Biochemist: The target is a PTS EIIA type-2 domain-containing protein from Verrucomicrobiota.

Target sequence: MTPISDVLQPDHVNLALSAKSRKEAVEAVLSKLNGDPRVTNFAQLEEAVKARNAPAISENGWGICLAHGRTDSVSELVMAAGRVTPGFNCRDVKEPVRLVFVAGIPSAFDSEYLRIVGVIARICRDHHQFDRLLAAKTPEDFIHLLGAAEVKL

Starting minibinder: QERRDRFDEDEIDEIEQLFREFIEDDDGSRIEVAFFLDFLEDLADDSGDSDDSGRSERLRALAKYLKERYQ

Predicted complex (target, then binder):
């Protein structure tokens, strides 16, 4: 089992994302993966991510969006994250989206990705943990908070 | 044949178990369902192309069940 703190690296976290829409946010977060040596063809990863509308969910002041691209143009599961302040609205959610995650998933990692999706969803629906993520000062703190929250699940 | 062959019946059972584990909370069920369904439908679409038809059909049946039960 790969802890979320191993999947998400500080260089792939943007805590001050300036985005007004789901599309803009997903593209901005995805761009953090460009240049990562595990991404062997960024254009193909980008195509895979853009081929689907990323789902967004909100509840009680919490909103997250989780995009993915299934492609062998990544050598392992890679992920980037962004925090948007004050957040952006989507037609399909009641509250602003405040966190955006984007993953690249090679064929060997489908089951592991779903596990990580469940972890992210459970952490973020806990308003205490979500507020701590919104308050994180650095990418390293953000990732540490996710890892600590996962252990408590 | 490469990616889809790795997603055998044990992995599908694991996915179902992960979903049940994360959807047991009534108030949280819609939150997890949308993310799981998006990925399951993506997998099912790809599986149809390289067809072991049992795998694609099972994934679509799971997705349909989740849509009807939780959305």
């Amino acid at each position: 089992m790969t802890p979320i703190s191993d999947v998400l690296q500080p260089d792939h976290v943007n805590l001050a994302l300036s985005a007004k829409s789901r599309k803009e946010a997903v593209e901005a977060v995805l761009s953090k993966l460009n240049g990562d040596p595990r991404v062997t063809n960024f254009a193909q990863l980008e195509e895979a991510v853009k081929a689907r509308n990323a789902p967004a969910i909100s509840e009680n002041g919490w909103g997250i969006c989780l995009a993915h691209g299934r492609t062998d143009s990544v050598s392992e599961l890679v992920m980037a994250a962004g925090r948007v302040t004050p957040g952006f609205n989507c037609r399909d959610v009641k509250e602003p989206v405040r966190l955006v995650f984007v993953a690249g998933i090679p064929s060997a990692f489908d089951s592991e990705y779903l596990r990580i999706v469940g972890v992210i969803a459970r952490i973020c629906r806990d308003h205490h943990q979500f507020d701590r993520l919104l308050a994180a000062k650095t990418p390293e703190d953000f990732i540490h908070l996710l890892g600590a929250a996962e252990v408590k699940l | 044949q490469e990616r889809r062959d790795r997603f055998d019946e044990d992995e599908i059972d694991e996915i179902e178990q992960l979903f049940r584990e994360f959807i047991e909370d009534d108030d949280g069920s819609r939150i997890e369902v949308a993310f799981f369904l998006d990925f399951l439908e993506d997998l099912a679409d790809d599986s149809g192309d390289s067809d072991d038809s049992g795998r694609s059909e099972r994934l679509r049946a799971l997705a349909k069940y989740l849509k009807e039960r939780y959305q």

Every structure and binding outcome here is computed, not measured.

The first mutation is F36->H, where the binder's phenylalanine touches target L114, V117 and G118. Should binding rise or fall?

Structural biologist: Rise, the predictions say. Histidine still meets target L114 and V117 and hydrogen-bonds to the L114 backbone, so a ring with a polar atom probably suits this spot. This becomes the parent sequence.

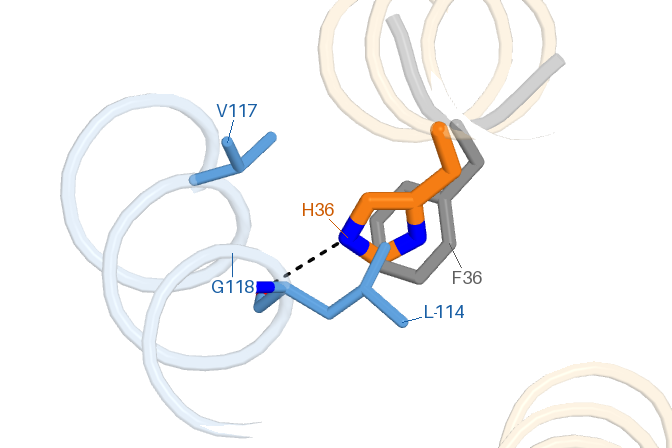
F36->H beside target L114, V117 and G118, with the old side chain gray, the new orange and target residues blue. Dashes in these pictures mark polar contacts in a single prediction; a bond that most other predictions lack is treated as absent in the text.

Biochemist: What do A34->G and E41->A do to the interaction? Binder A34 rests against target I57, and E41 grazes target R52.

Structural biologist: They loosen it in the model, so the parent sequence stays. Glycine hardly reaches target I57 and may destabilize the binder's second helix, though the two mutations' effects can't be separated.

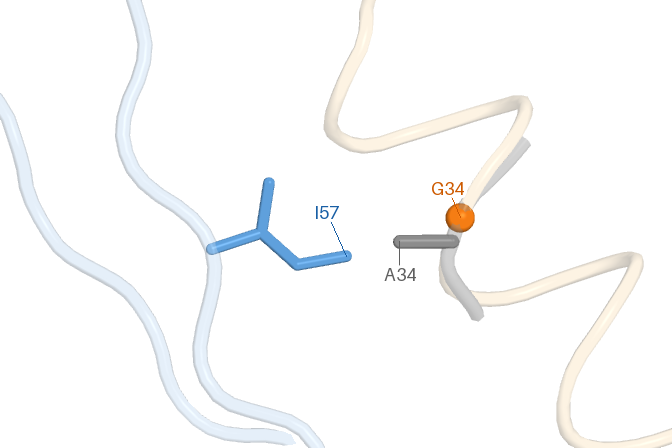
A34->G beside target I57.

Biochemist: Binder E32 touches target G118 and A121 and forms a salt bridge with R122. Is E32->H better, worse or a tie?

Structural biologist: A predicted tie, and it isn't kept. Histidine retains target G118 and A121 without the salt bridge, which suggests that bridge is dispensable.

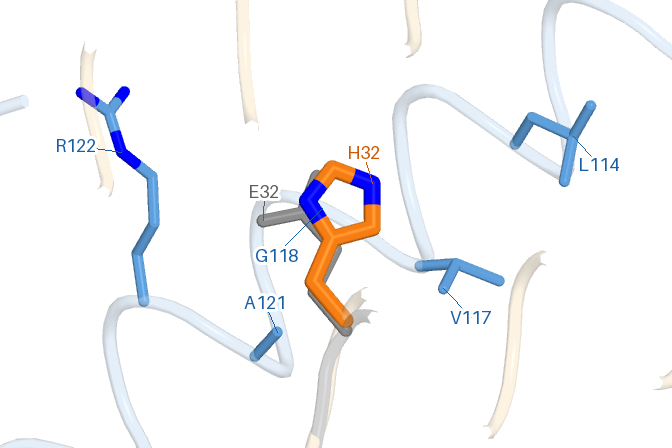
E32->H near target G118, A121 and R122.

Biochemist: Neither binder E14 nor S50 steadily contacts the target. Would E14->K with S50->H raise or lower binding?

Structural biologist: They are expected to raise it, and both join the parent sequence. K14 reaches target S111, and binder L18 gains target L114 and R115. The first helix may sit better, though H50 could contribute despite having no steady contact.

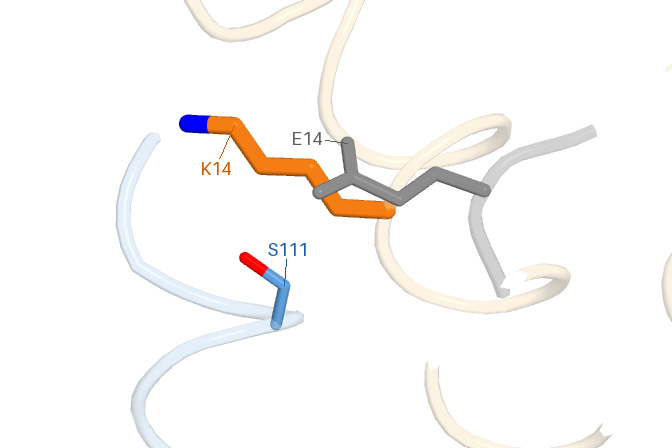
E14->K beside target S111.

Biochemist: Binder F35 sits among target P55, I57, I64, C65, L66 and V117. What does F35->A do?

Structural biologist: It loosens the modelled interaction and is dropped. Alanine reaches only target V117, probably leaving this hydrophobic pocket mostly empty.

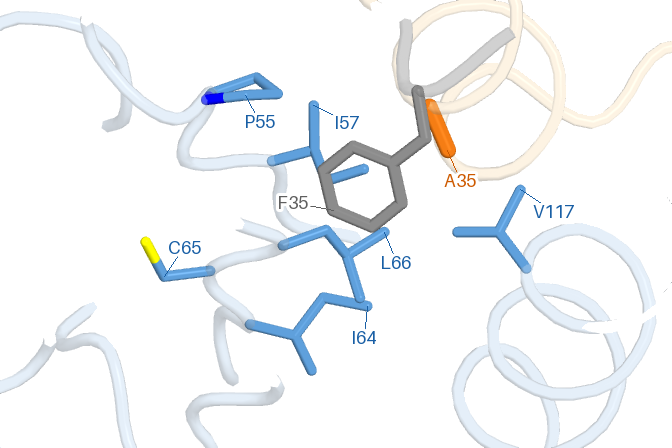
F35->A amid target P55, I57, I64, C65, L66 and V117.

Biochemist: How would you rate R30->I with E32->N? Binder R30 lies against target I57 and E59 and hydrogen-bonds to the S58 backbone; E32 meets target G118, A121 and R122.

Structural biologist: Worse, as predicted, so neither stays. I30 lacks the bond to target S58, and N32 retains only target A121. Either loss could matter.

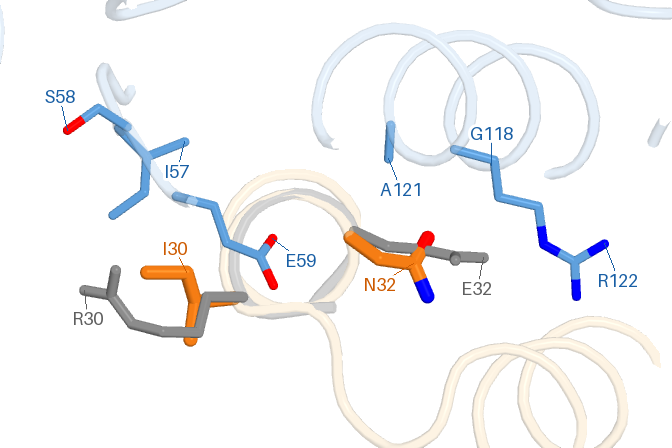
R30->I and E32->N near target S58, E59, A121 and R122.

Biochemist: Would R30->M with F35->L strengthen or weaken binding? They replace the arginine beside target I57, S58 and E59, and the ring in the pocket.

Structural biologist: The prediction is weaker binding, and both are dropped. M30 loses target I57 and S58, while L35 loses target I57, I64 and C65. Leucine may underfill the pocket, but it isn't tested alone.

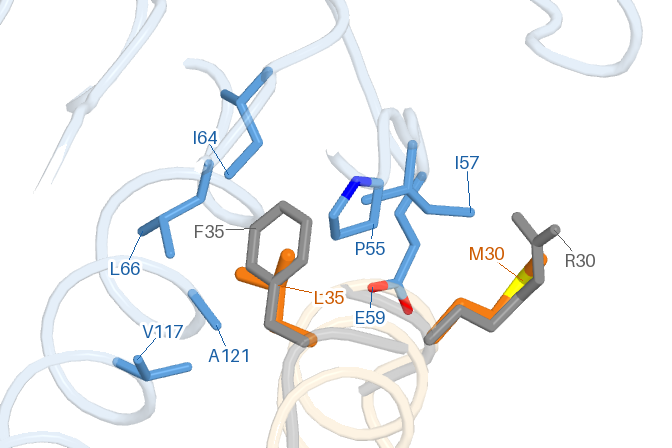
F35->L and R30->M near target P55, I57, E59 and L66.

Biochemist: Binder E11 touches target A108 and hydrogen-bonds to the D110 and S111 backbone and the S111 side chain. What does E11->T do?

Structural biologist: It loosens the computed interaction and isn't kept. Threonine makes no steady contact. Glutamate probably caps the start of the target helix, where exposed backbone amides welcome a negative charge; threonine lacks both the reach and the charge.

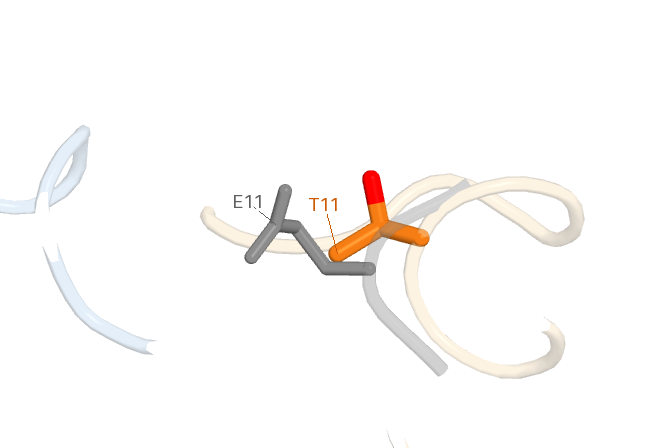
E11->T, with the old binder laid onto the new pose and no target residue close enough to draw.

Biochemist: Binder D8, in a loop, only brushes target S107 and A108. Better, worse or a tie for D8->H?

Structural biologist: A tie in the model, so D8 stays. Histidine settles against target A108, apparently too small a contact to matter much.

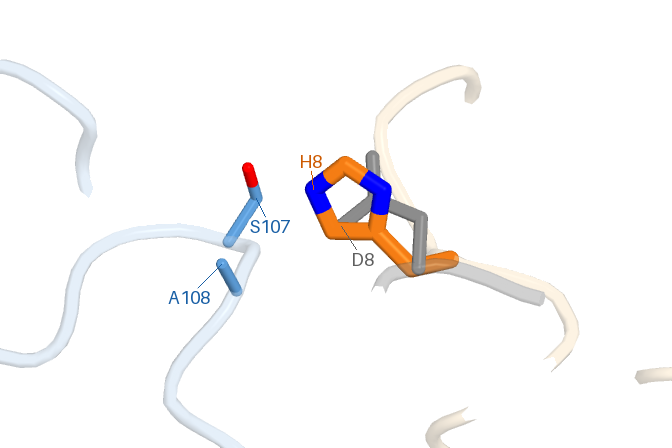
D8->H beside target S107 and A108.

Biochemist: Would F35->Y, in the pocket around target I64 and L66, raise or lower binding?

Structural biologist: Neither; predicted binding is about unchanged, and F35 stays. Tyrosine hydrogen-bonds to the backbone of target P55, I64 and L66 but loses V117. Those bonds may just repay the cost of burying a hydroxyl.

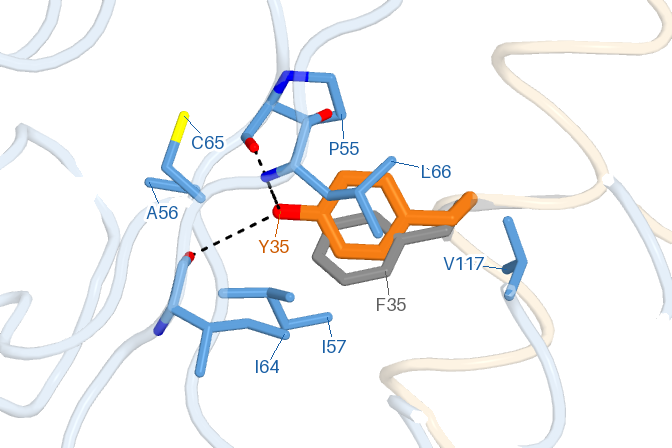
F35->Y amid target P55, I64, L66 and V117.

Biochemist: What happens with I15->V and S29->E? Binder I15 touches target S111 and L114; S29, in a loop, hydrogen-bonds to target E59 and touches R125.

Structural biologist: The modelled interaction loosens greatly, and the pair is dropped. V15 keeps both contacts. E29 loses the bond to target E59 while its backbone bonds to target R125, and binder D27 loses its salt bridge there. A longer, acidic side chain near target E59 may disturb the loop.

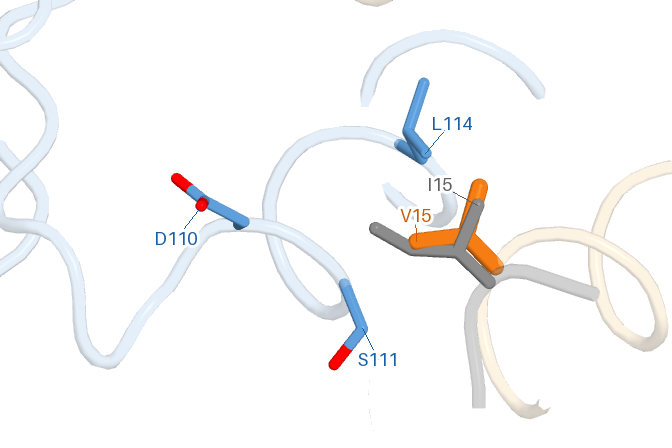
I15->V beside target D110, S111 and L114.

Biochemist: Binder I31 touches target I57, E59, I64, A121 and R125, and L43 touches target R70 and D110. Your verdict on I31->L with L43->V?

Structural biologist: Far worse in the predictions, so neither stays. L31 keeps those neighbors and adds target C124, whereas V43 loses target D110. Valine, shorter and less suited to a helix, is the likelier cause, though this step can't establish that.

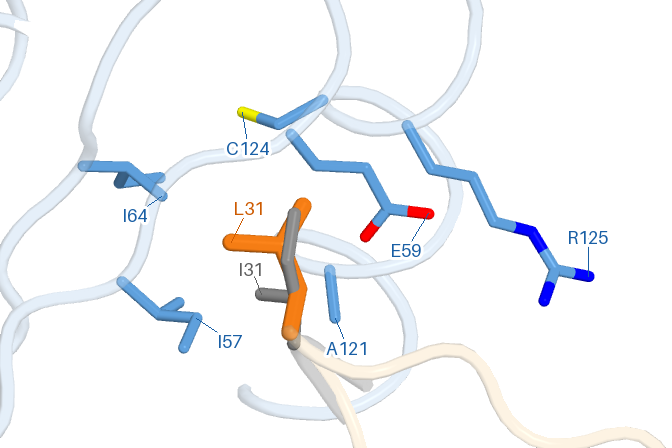
I31->L amid target I57, I64, A121 and C124.

Biochemist: Should I15->V with G28->A raise or lower binding? Binder I15 meets target S111 and L114, and G28 skims target E59 and R125.

Structural biologist: Raise it, by the predictions, and both enter the parent sequence. V15 adds target D110. A28 hardly touches the target, but binder D27 gains a backbone hydrogen bond to target R125, while binder S29 loses its bond to target E59. Alanine may steady the loop, though neither mutation is isolated. Since valine is tolerated here, S29->E probably explains the earlier drop.

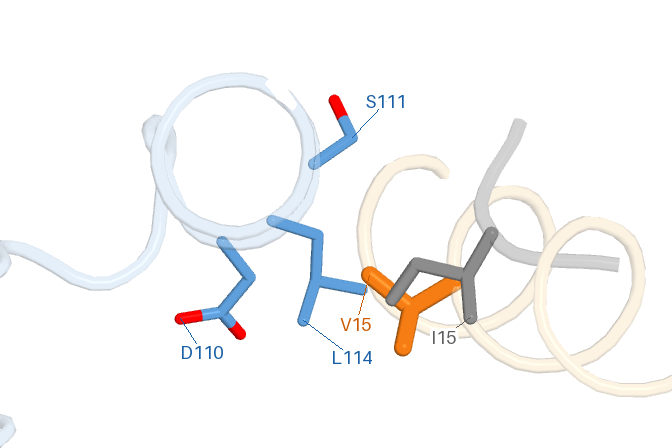
I15->V near target D110, S111 and L114.

Biochemist: What do D27->Q and S29->Y do? Both old residues meet target R125, D27 through a salt bridge and a backbone hydrogen bond.

Structural biologist: They sharply loosen the predicted interaction and are discarded. Y29 hydrogen-bonds to target R125, but Q27 has no steady contact. The lost charge pair, extra bulk at binder position 29, or both may be responsible.

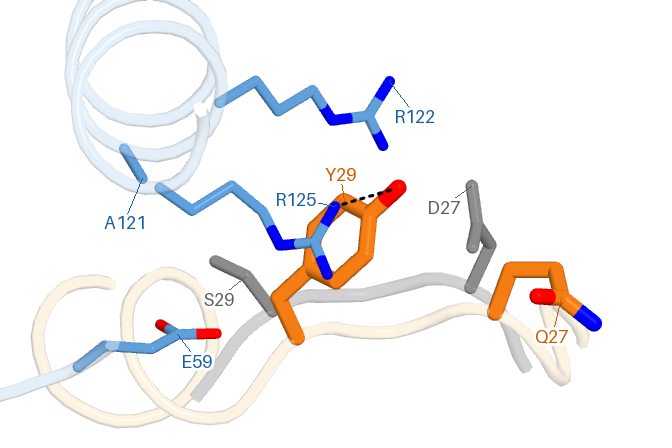
S29->Y and D27->Q near target E59, R122 and R125.

Biochemist: Is E11->T with A34->I better, worse or a tie? Binder E11 bonds to target D110 and S111, and A34 touches target I57.

Structural biologist: Worse in the model, so the parent sequence stands. I34 adds target P55, while T11 touches target A108 and D110 without hydrogen bonds. Losing the helix cap is the likely cause, as with E11->T alone.

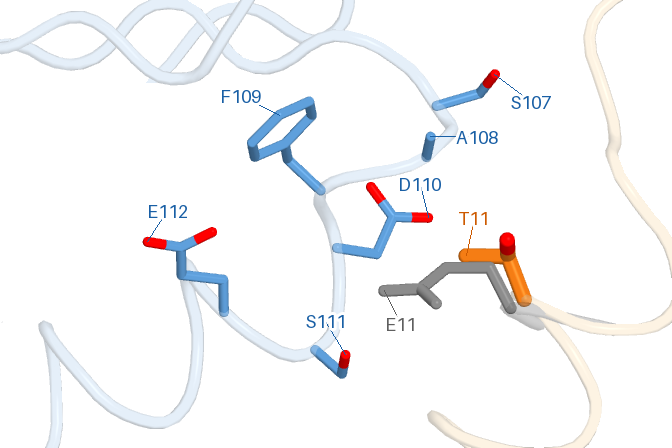
E11->T beside target A108, D110 and S111.

Biochemist: Would I12->L with I31->L raise or lower binding? Binder I12 grazes target D110; I31 contacts target I57, E59, I64, A121, C124 and R125.

Structural biologist: Neither; computed binding holds, and they aren't kept. L12 stays peripheral, and L31 loses target E59 and R125 but retains the hydrophobic neighbors. That may be enough, which points further to L43->V in the earlier pairing.

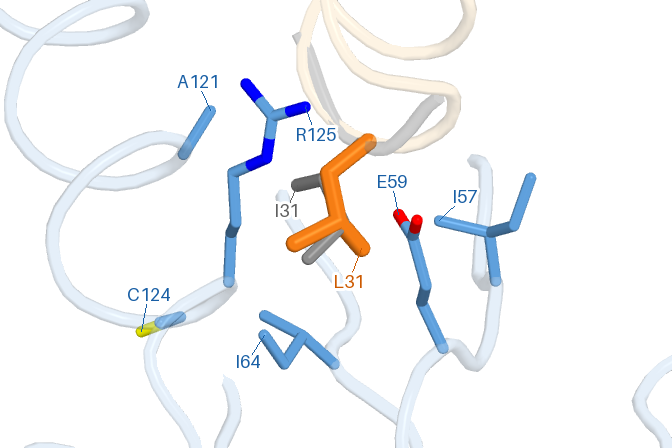
I31->L among target I57, E59, I64, C124 and R125.

Biochemist: Which design comes out best overall?

Structural biologist: The one carrying F36->H, E14->K, S50->H, I15->V and G28->A. It is predicted to be far better than the start, with a confidently modelled interface.

Final sequence: QERRDRFDEDEIDKVEQLFREFIEDDDASRIEVAFHLDFLEDLADDSGDHDDSGRSERLRALAKYLKERYQ

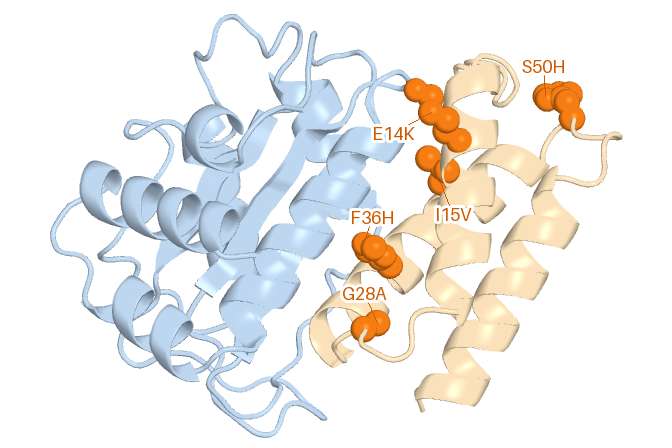
The final complex, target pale blue and binder pale orange, with side chains changed from the start as orange spheres.

Biochemist: What does this target want from a binder?

Structural biologist: The predictions favor an aromatic ring at binder position 35, in the pocket around target I64 and L66, with isoleucine or leucine at 31 beside it. They favor histidine at 36 to bond with the target L114 backbone, and glutamate at 11 to cap the helix at target D110 and S111. In the binder loop, they favor aspartate at 27 facing target R125, with small residues at 28 and 29.

Binder F39 lies against target Y113 and L114, and acidic binder residues D38, D42, D45 and D46 face target R52, H68 and R70, though no step tests these positions.

The predictions argue against alanine at binder position 35 or threonine at 11. Less certainly, because those mutations come in pairs, they also disfavor glycine at 34, valine at 43, hydrophobic replacements for R30 and larger side chains at 29.